# Substitutions in a minibinder against an Asgard HxlR-type protein

A lone tryptophan near the N-terminus marked one end of the site, a largely helical surface of aromatic and aliphatic side chains bordered by charges. The target was an HxlR-type helix-turn-helix domain-containing protein from the Asgard archaea, and the binder had three helices and 81 residues. All structures and outcomes here were computed, not measured.

Target: MMKRWEHIFDCLSTKGVFRIIIYLAREENPVNFSQIDKNIPSIGKQAINTATLCLILNGLVEEKREPKHNQRLLCLTPFGRRIGQYLLGLLEIQE

Starting binder: SKKEIIEEIALEFLELFLEIVIKAARARVRKMNGGKELEEEEEEELVIEALDDGIWDKRKDVRKKIMKESRKAIKKVEEAQ

In silico complex, binder last:
Amino acid sequence: MMKRWEHIFDCLSTKGVFRIIIYLAREENPVNFSQIDKNIPSIGKQAINTATLCLILNGLVEEKREPKHNQRLLCLTPFGRRIGQYLLGLLEIQE
Amino acid sequence: SKKEIIEEIALEFLELFLEIVIKAARARVRKMNGGKELEEEEEEELVIEALDDGIWDKRKDVRKKIMKESRKAIKKVEEAQ
Repeated sequence: MMKRWEHIFDCLSTKGVFRIIIYLAREENPVNFSQIDKNIPSIGKQAINTATLCLILNGLVEEKREPKHNQRLLCLTPFGRRIGQYLLGLLEIQE
Repeated sequence: SKKEIIEEIALEFLELFLEIVIKAARARVRKMNGGKELEEEEEEELVIEALDDGIWDKRKDVRKKIMKESRKAIKKVEEAQ
């Protein structure tokens, strides 16, 4: 438990993580990596990859495969969505 | 179910974590702006930038408060098991 808490803290301190959570919380549907890259201020593809990976490993984001087009899509997990919605409320960001 | 209880404890802690870090980020944004109030949308974007820069992880007083609350959450998990 304590070890996992520290991994989450390290993840949340990773550049881009909060912006990805905010973006995905505002999206109702899963999005592909290109959409994330286009919609977050230029932090670089490596930073987005690193942030996305830590979010997946810590259970905040999940990957889905869109069956008709075989796309790799990203969305908040149920746990991540509760956190994302809470964050949006604290920032008073309207959808 | 013990799993559902533990998940709720984790959620409550992370919500408190967000409250702590956003309050700290907002205070820093206002301090760097000379204590002057900004338009709400301008301030919120600067708060998001401060969060993204990891400012809360770089401040020992903020980390200390987060770790204190983390230990309380861990104790609740142990009691639920």

Each candidate carried a few substitutions in the binder and was compared with the baseline, the leading design at that point.

## Leu11 to His, Ile66 to Met, Ile74 to Phe

Leu11, in helix 1, lay against target Phe79, Arg82 and Ile83. In helix 3, Ile66 touched target Phe9, and Ile74 touched Met2. The substitutions were predicted to be neutral. All three positions kept their partners, and His11 added a hydrogen bond to Arg82 with no net benefit.

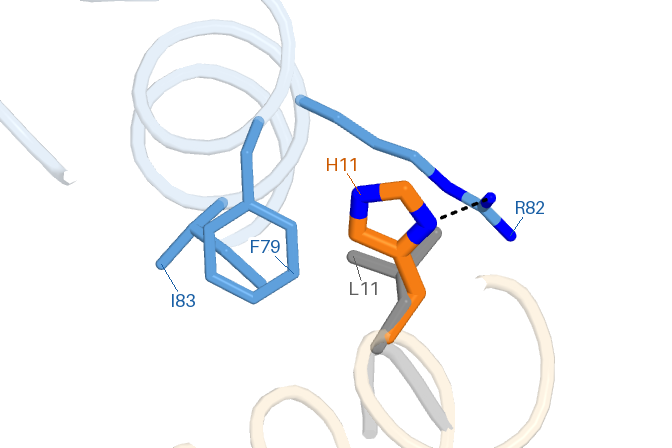
Leu11 to His beside Phe79, Arg82 and Ile83, with the old side chain gray, the new one orange and target residues blue. The close-ups each come from a single predicted structure, whose polar contacts are dashed; the text follows the consensus of the predictions, so the two can differ.

## Leu11 to Gln, Glu15 to Gln, Asp52 to Asn

Along from Leu11, Glu15 rested on target Tyr86. Asp52, in helix 2, formed a salt bridge with target Lys15, hydrogen-bonded to the Gly16 backbone and touched Arg19. The modelled interaction became much weaker. Gln11 shifted to target Trp5 and Gln15 stayed on Tyr86, while Asn52 only grazed the old partners. Losing a negative charge beside two basic residues was a plausible cause.

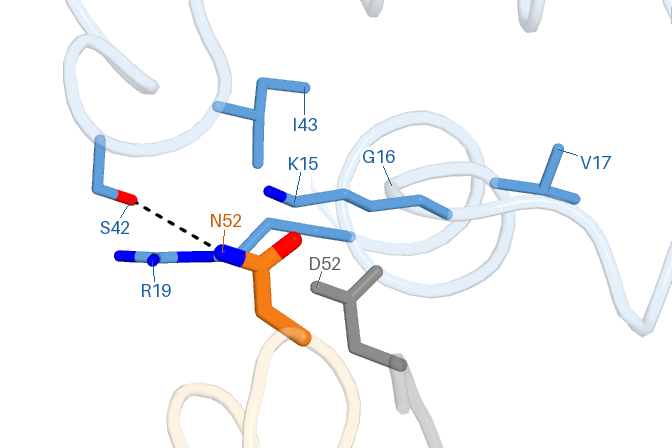
Asp52 to Asn near target Lys15, Gly16 and Arg19.

## Asp52 to Ala, Ile66 to Asn

This candidate replaced the aspartate paired with target Lys15 and the isoleucine on target Phe9. It was far less likely to bind, by the model. No reliable placement emerged, so there were no contacts to read, though suspicion fell again on the missing carboxylate.

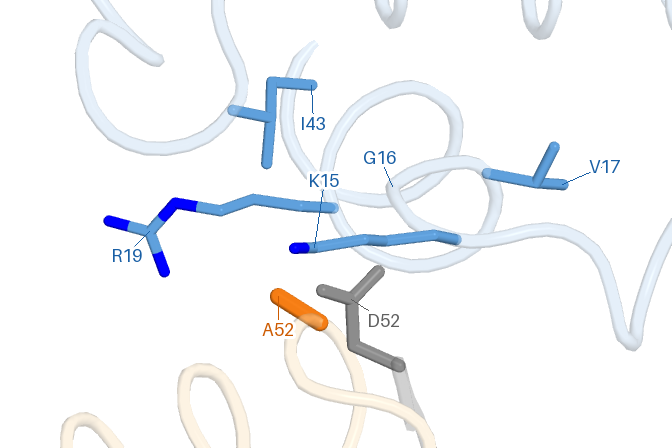
Asp52 to Ala with target Lys15, Gly16 and Arg19.

## Leu11 to Val, Glu15 to Gln, Glu19 to Leu

Like Leu11 and Glu15, Glu19 faced the target's C-terminal helix, where it hydrogen-bonded to Tyr86 and touched Leu90. The candidate scored level with the baseline. Val11 let go of target Ile83, and Leu19 kept only Leu90, so the hydrogen bond seemed dispensable. Gln15 was tolerated here, making it an unlikely cause of the earlier drop.

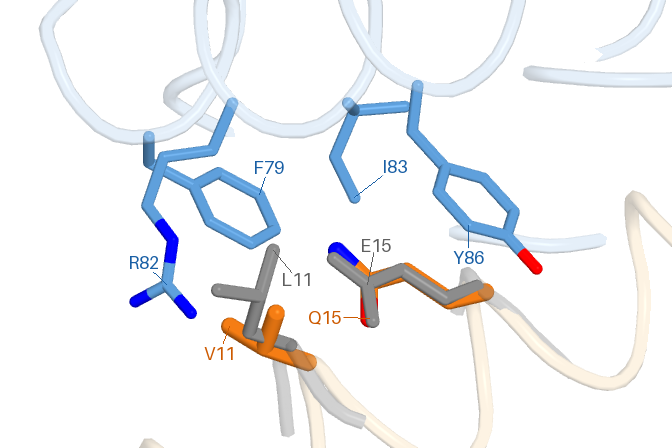
Leu11 to Val and Glu15 to Gln facing target Phe79, Arg82, Ile83 and Tyr86.

## Val47 to His, Ile74 to Phe

Val47, in helix 2, just brushed target Leu91, and Ile74 met target Met2. The calculation strongly disfavored the pair. His47 reached Leu91, binder Glu44 lost it, and Phe74 stayed on Met2. Since Phe74 had appeared in a neutral candidate, the likelier culprit was a bulky, polar histidine crowding the leucine.

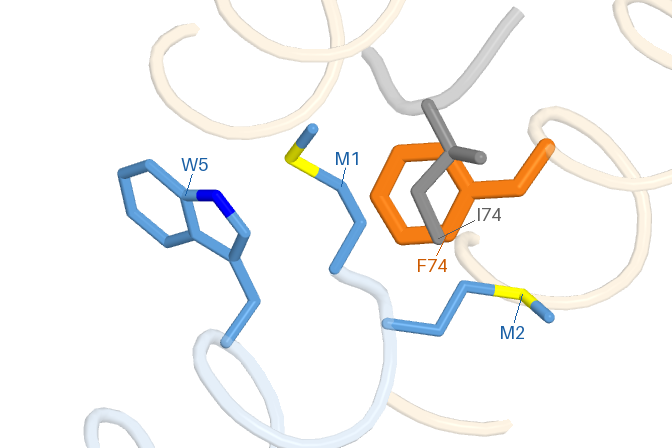
Ile74 to Phe near target Met1, Met2 and Trp5.

## Phe13 to Gly, Glu15 to Asp, Ile22 to Val

In helix 1, Phe13 touched target Trp5, Glu15 touched Tyr86, and Ile22 spanned Leu87, Leu90 and Leu91. The modelled interaction was essentially unchanged. Val22 kept only Leu90, but Asp15 gained a salt bridge to target Arg82, and binder Leu11 and Leu14 took over at Trp5. Gains may have offset losses.

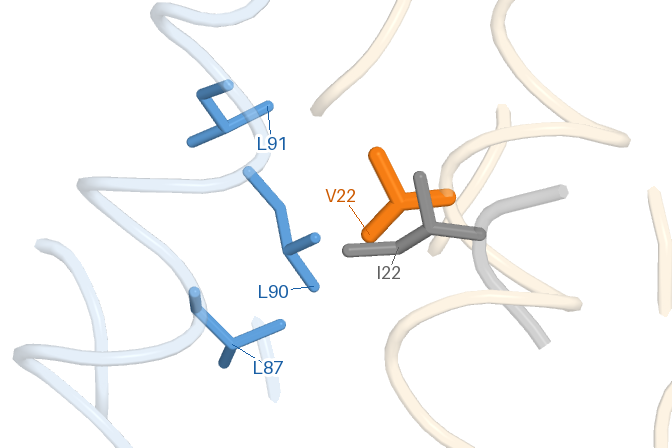
Ile22 to Val opposite target Leu87, Leu90 and Leu91.

## Glu7 to Arg, Leu14 to Arg, Ile74 to Glu

Glu7 and Leu14, in helix 1, shared target Phe79, with Leu14 also on Ile83; Ile74 lay on Met2. The candidate scored far below the baseline. Arg7 lost contact, and Glu74 paired with target Arg4. Arg14 remained against Phe79 and Ile83, where burying a charge was probably costly.

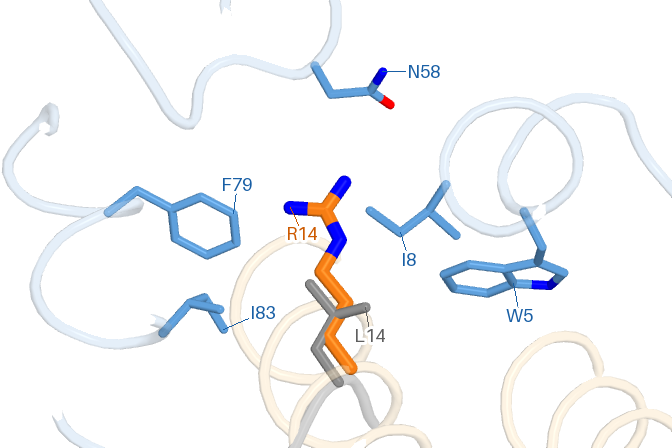
Leu14 to Arg among target Trp5, Ile8, Phe79 and Ile83.

## Glu44 to Gln, Ile48 to Leu

Both helix 2 residues touched target Leu91, and Ile48 also met target Arg19 and Ile22. The modelled interaction grew stronger, and this candidate became the baseline. Gln44 hydrogen-bonded to target Arg26, while Leu48 kept Arg19 and Leu91. Binder Arg59 gained a hydrogen bond to the target's Thr14 backbone, and binder Glu40 no longer sat close to the like-charged Glu92. A better-seated helix 2 seemed likely, though neither substitution was tested alone.

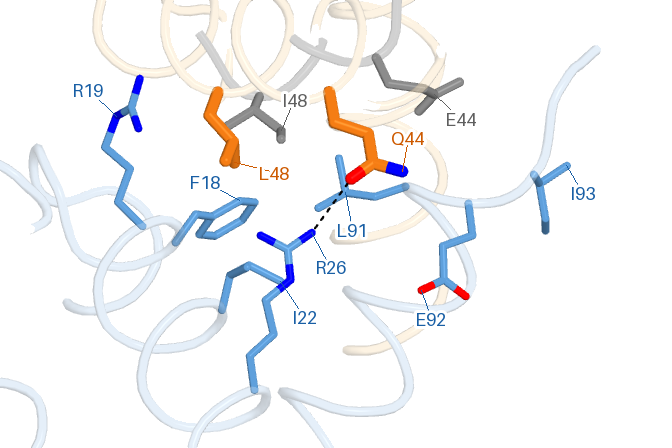
Ile48 to Leu and Glu44 to Gln near target Arg19, Ile22, Arg26 and Leu91.

## Phe17 to Asp, Ile74 to Met

Phe17, in helix 1, leaned on target Phe9, and Ile74 on Met2. The substitutions were predicted to be strongly deleterious. Met74 made no lasting contact. Asp17 still met Phe9, but a carboxylate was presumably a poor replacement for an aromatic ring there.

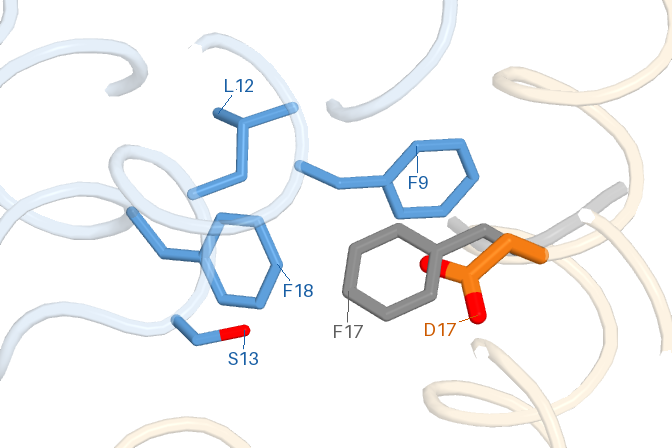
Phe17 to Asp beside target Phe9, Leu12 and Phe18.

## Arg26 to Met, Arg30 to Ser

These helix 1 arginines hydrogen-bonded to the target's C-terminal backbone, Arg26 at Leu90, Leu91 and Ile93, and Arg30 at Glu95. Binding became much less likely, by the model. Met26 only skimmed Leu90, and Ser30 lost contact. Arginine suits the exposed carbonyls at a helix end, and methionine could not replace that capping, which probably explained the drop.

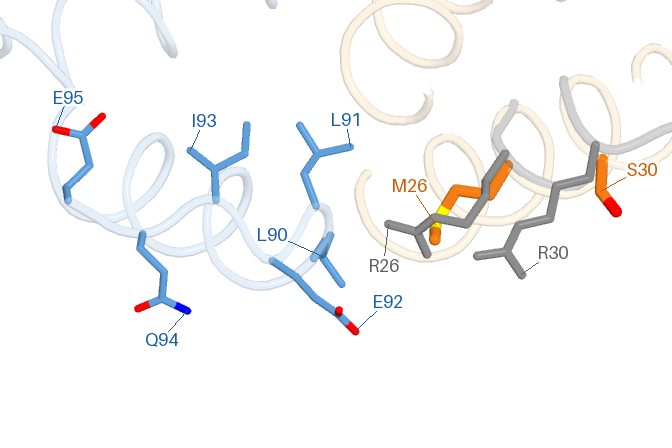
Arg26 to Met and Arg30 to Ser along the target's tail, Leu90 to Glu95.

## Phe17 to Leu, Glu40 to Gln, Leu48 to Phe

Phe17 touched target Phe9; in helix 2, Glu40 touched Gln94, and Leu48 lay between Arg19 and Leu91. The calculation heavily disfavored this candidate. Leu17 kept Phe9, and Gln40 nearly disengaged. Phe48 added target Phe18 and Ile22, but binder Val47 lost Leu91. The ring may have wedged the surfaces apart, although Phe17 was also missing again.

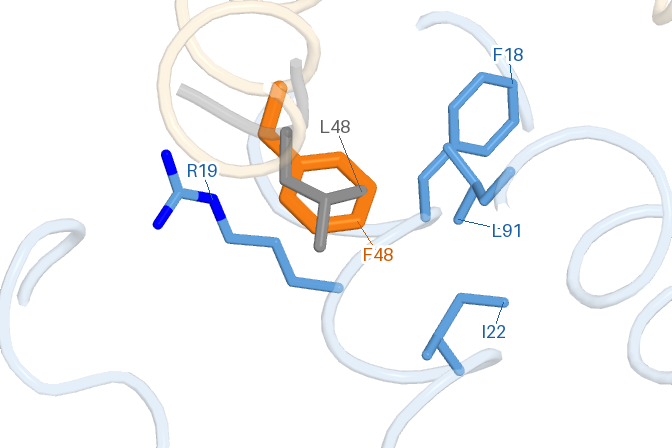
Leu48 to Phe amid target Phe18, Arg19, Ile22 and Leu91.

## Arg30 to Glu, Arg63 to Leu, Met67 to Arg

Arg30 held the target's Glu95 backbone. In helix 3, Arg63 paired with target Asp10 and touched Phe9, while Met67 covered Glu6 and Phe9. The calculation showed no preference. Leu63 lay on Phe9 and Ser13, and Arg67 formed salt bridges to Glu6 and Asp10, apparently inheriting the charged role. Glu30 lost contact, suggesting that binder Arg26 mattered more than Arg30.

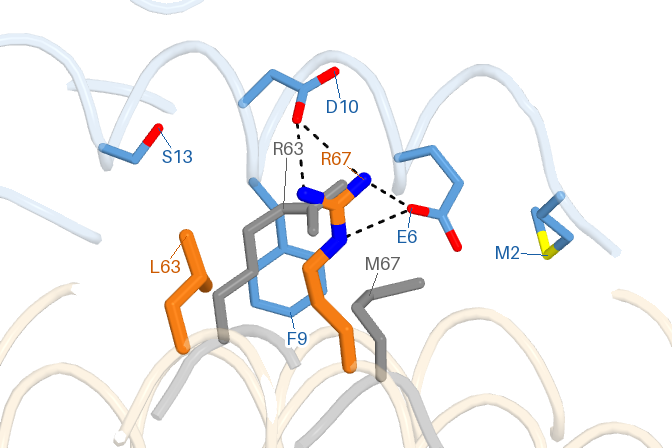
Met67 to Arg and Arg63 to Leu over target Glu6, Phe9, Asp10 and Ser13.

## Ile22 to Phe, Arg59 to Ile, Met67 to Leu

Binder Ile22 met target Phe18, Leu87, Leu90 and Leu91. Arg59, in helix 3, hydrogen-bonded to the target backbone at Leu12 and Thr14 and touched Ser13 and Phe18; Met67 covered Glu6 and Phe9. The candidate scored below the baseline. Phe22 and Leu67 kept their partners, but Ile59 could make no side-chain hydrogen bonds, the most evident loss.

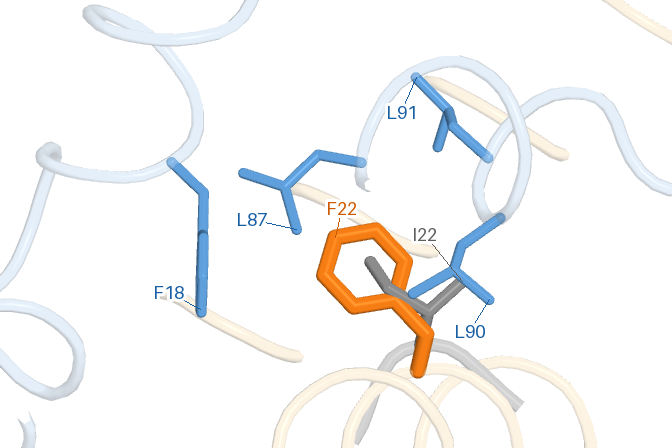
Ile22 to Phe against target Phe18, Leu87, Leu90 and Leu91.

## Glu15 to Arg, Lys23 to Glu, Arg30 to Asn

Glu15 now paired with target Arg82 beside Tyr86, Lys23 had no stable partner, and Arg30 held the Glu95 backbone. The modelled interaction weakened. Arg15 kept Tyr86 without the salt bridge, and neither Glu23 nor Asn30 engaged the target. Since neutral Gln15 had been tolerated earlier, a positive charge near Arg82 may have been the problem.

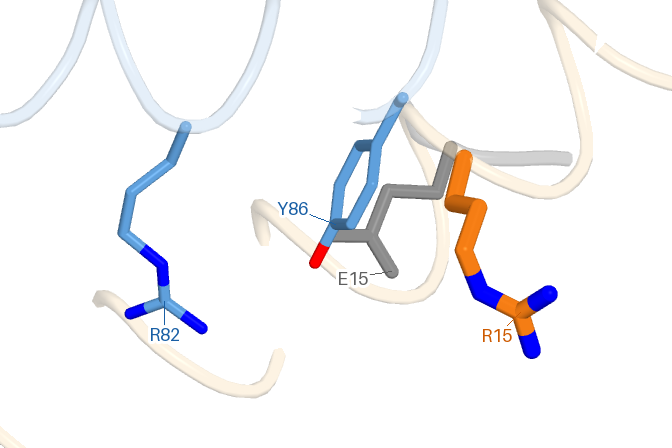
Glu15 to Arg next to target Arg82 and Tyr86.

## Glu19 to Asp, Arg59 to Ile

Glu19 rested on target Leu90, and Arg59 held the backbone at Leu12 and Thr14. This pair was predicted to be deleterious. Asp19 retained Leu90, whereas Ile59 lost the target altogether, again implicating the arginine's hydrogen bonds.

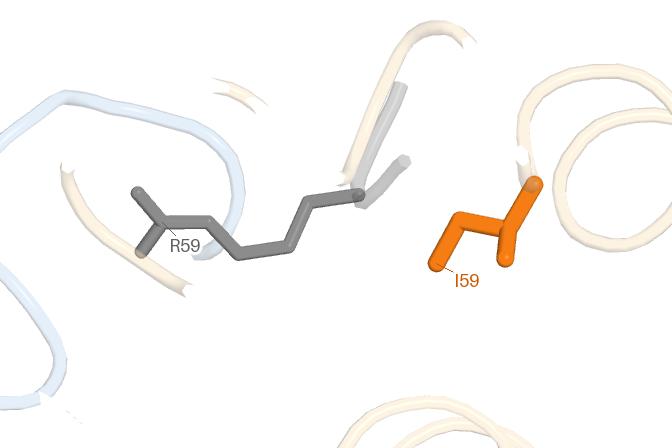
Arg59 to Ile, with the old binder laid onto the new pose and no target residue close enough to draw.

## Glu40 to Leu, Arg71 to Glu

Glu40 touched target Gln94, and Arg71, in helix 3, formed a salt bridge with target Glu6. The candidate was less likely to bind, by the model. Leu40 stayed on Gln94, while Glu71 made no contact. Reversing the charge beside an acidic patch was the simpler explanation.

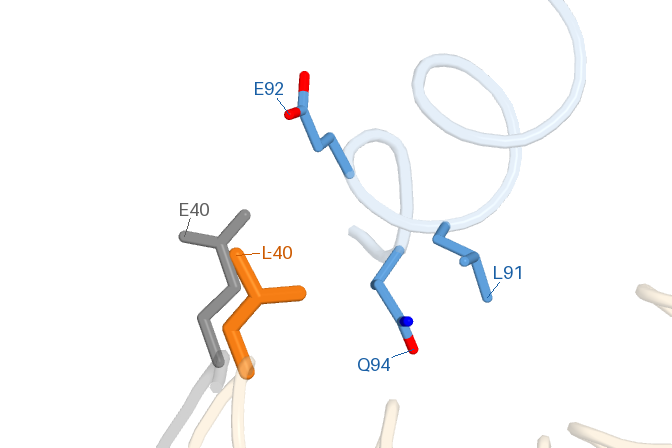
Glu40 to Leu near target Leu91, Glu92 and Gln94.

## Arg26 to His, Leu48 to Arg

Binder Arg26 capped the target's C-terminal helix, and Leu48 sat between target Arg19 and Leu91. The score fell far below the baseline. His26 lost the backbone hydrogen bonds. Arg48 gained a backbone hydrogen bond with Arg19 but left Leu91 and approached the like-charged target Arg26, which binder Gln44 released. Either substitution could have been responsible.

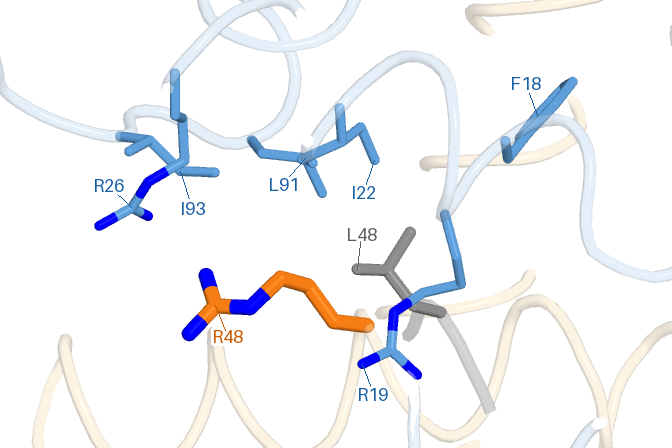
Leu48 to Arg near target Arg19, Ile22, Arg26 and Leu91.

## Leu18 to Ser, Ile22 to Phe, Glu43 to Phe

Leu18, in helix 1, touched target Phe18, Ile83, Tyr86 and Leu87. A turn away, Ile22 met Phe18 and the three leucines, while Glu43, in helix 2, had no regular partner. The calculation favored this candidate, which became the baseline.

Ser18 largely withdrew, Phe22 extended its reach to target Ile22, and Phe43 settled on Gln94. Binder Phe17 and Val21 closed onto target Phe18. Phe22 had earlier appeared in a disfavored candidate that kept Leu18, so the small serine may have made room for the ring. That candidate had also lost Arg59, however, leaving the credit uncertain.

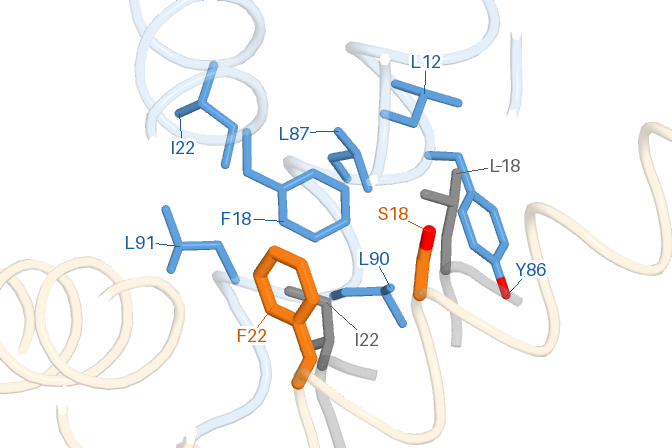
Ile22 to Phe and Leu18 to Ser among target Phe18, Ile22, Tyr86, Leu87, Leu90 and Leu91.

## Ala10 to Met, Phe13 to Tyr, Met67 to Leu

Ala10, in helix 1, touched target Trp5, Phe13 now lacked a steady partner, and Met67 spanned Trp5, Glu6 and Phe9. The predicted effect was neutral. Met10 added target Met2, Tyr13 grazed Phe9, and Leu67 gave up Trp5, suggesting a forgiving edge of the site.

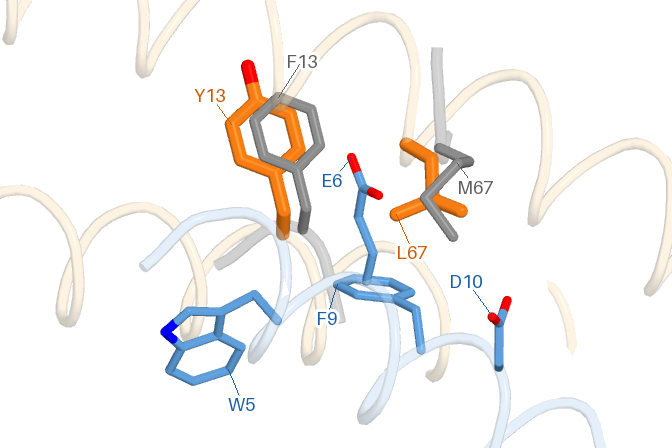
Met67 to Leu and Phe13 to Tyr near target Trp5, Glu6, Phe9 and Asp10.

## What the predictions favored

The best design carried Leu18 to Ser, Ile22 to Phe, Glu43 to Phe, Glu44 to Gln and Ile48 to Leu. It scored above the start, with a confidently predicted interface.

Final binder: SKKEIIEEIALEFLELFSEIVFKAARARVRKMNGGKELEEEEFQELVLEALDDGIWDKRKDVRKKIMKESRKAIKKVEEAQ

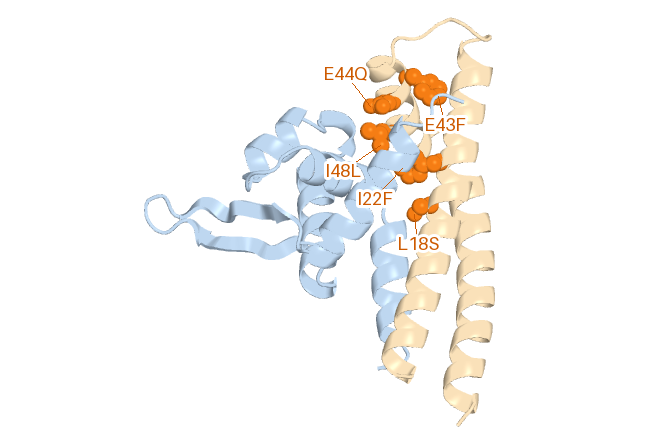
The final complex, target pale blue and binder pale orange, with side chains that differ from the start as orange spheres.

The predictions favored a fitted hydrophobic center: binder Phe17 against target Phe9 and Phe18, Phe22 in the leucine cluster with a small residue at 18, and aliphatic side chains at 14, 47 and 48. Around it they favored polar anchors: binder Asp52 at the target's Lys15 and Gly16, Arg26 and Arg59 on exposed target backbone, Gln44 toward target Arg26, and positive charge from helix 3 facing Glu6 and Asp10. Binder positions 11, 13, 30 and 67 were more permissive.

The calculation disfavored candidates that put charge in the center, added bulk at 47 or 48, placed like charges together, or removed Asp52, Arg26 or Arg59 from the binder. Because substitutions always came in groups, these position-by-position preferences remained inferences.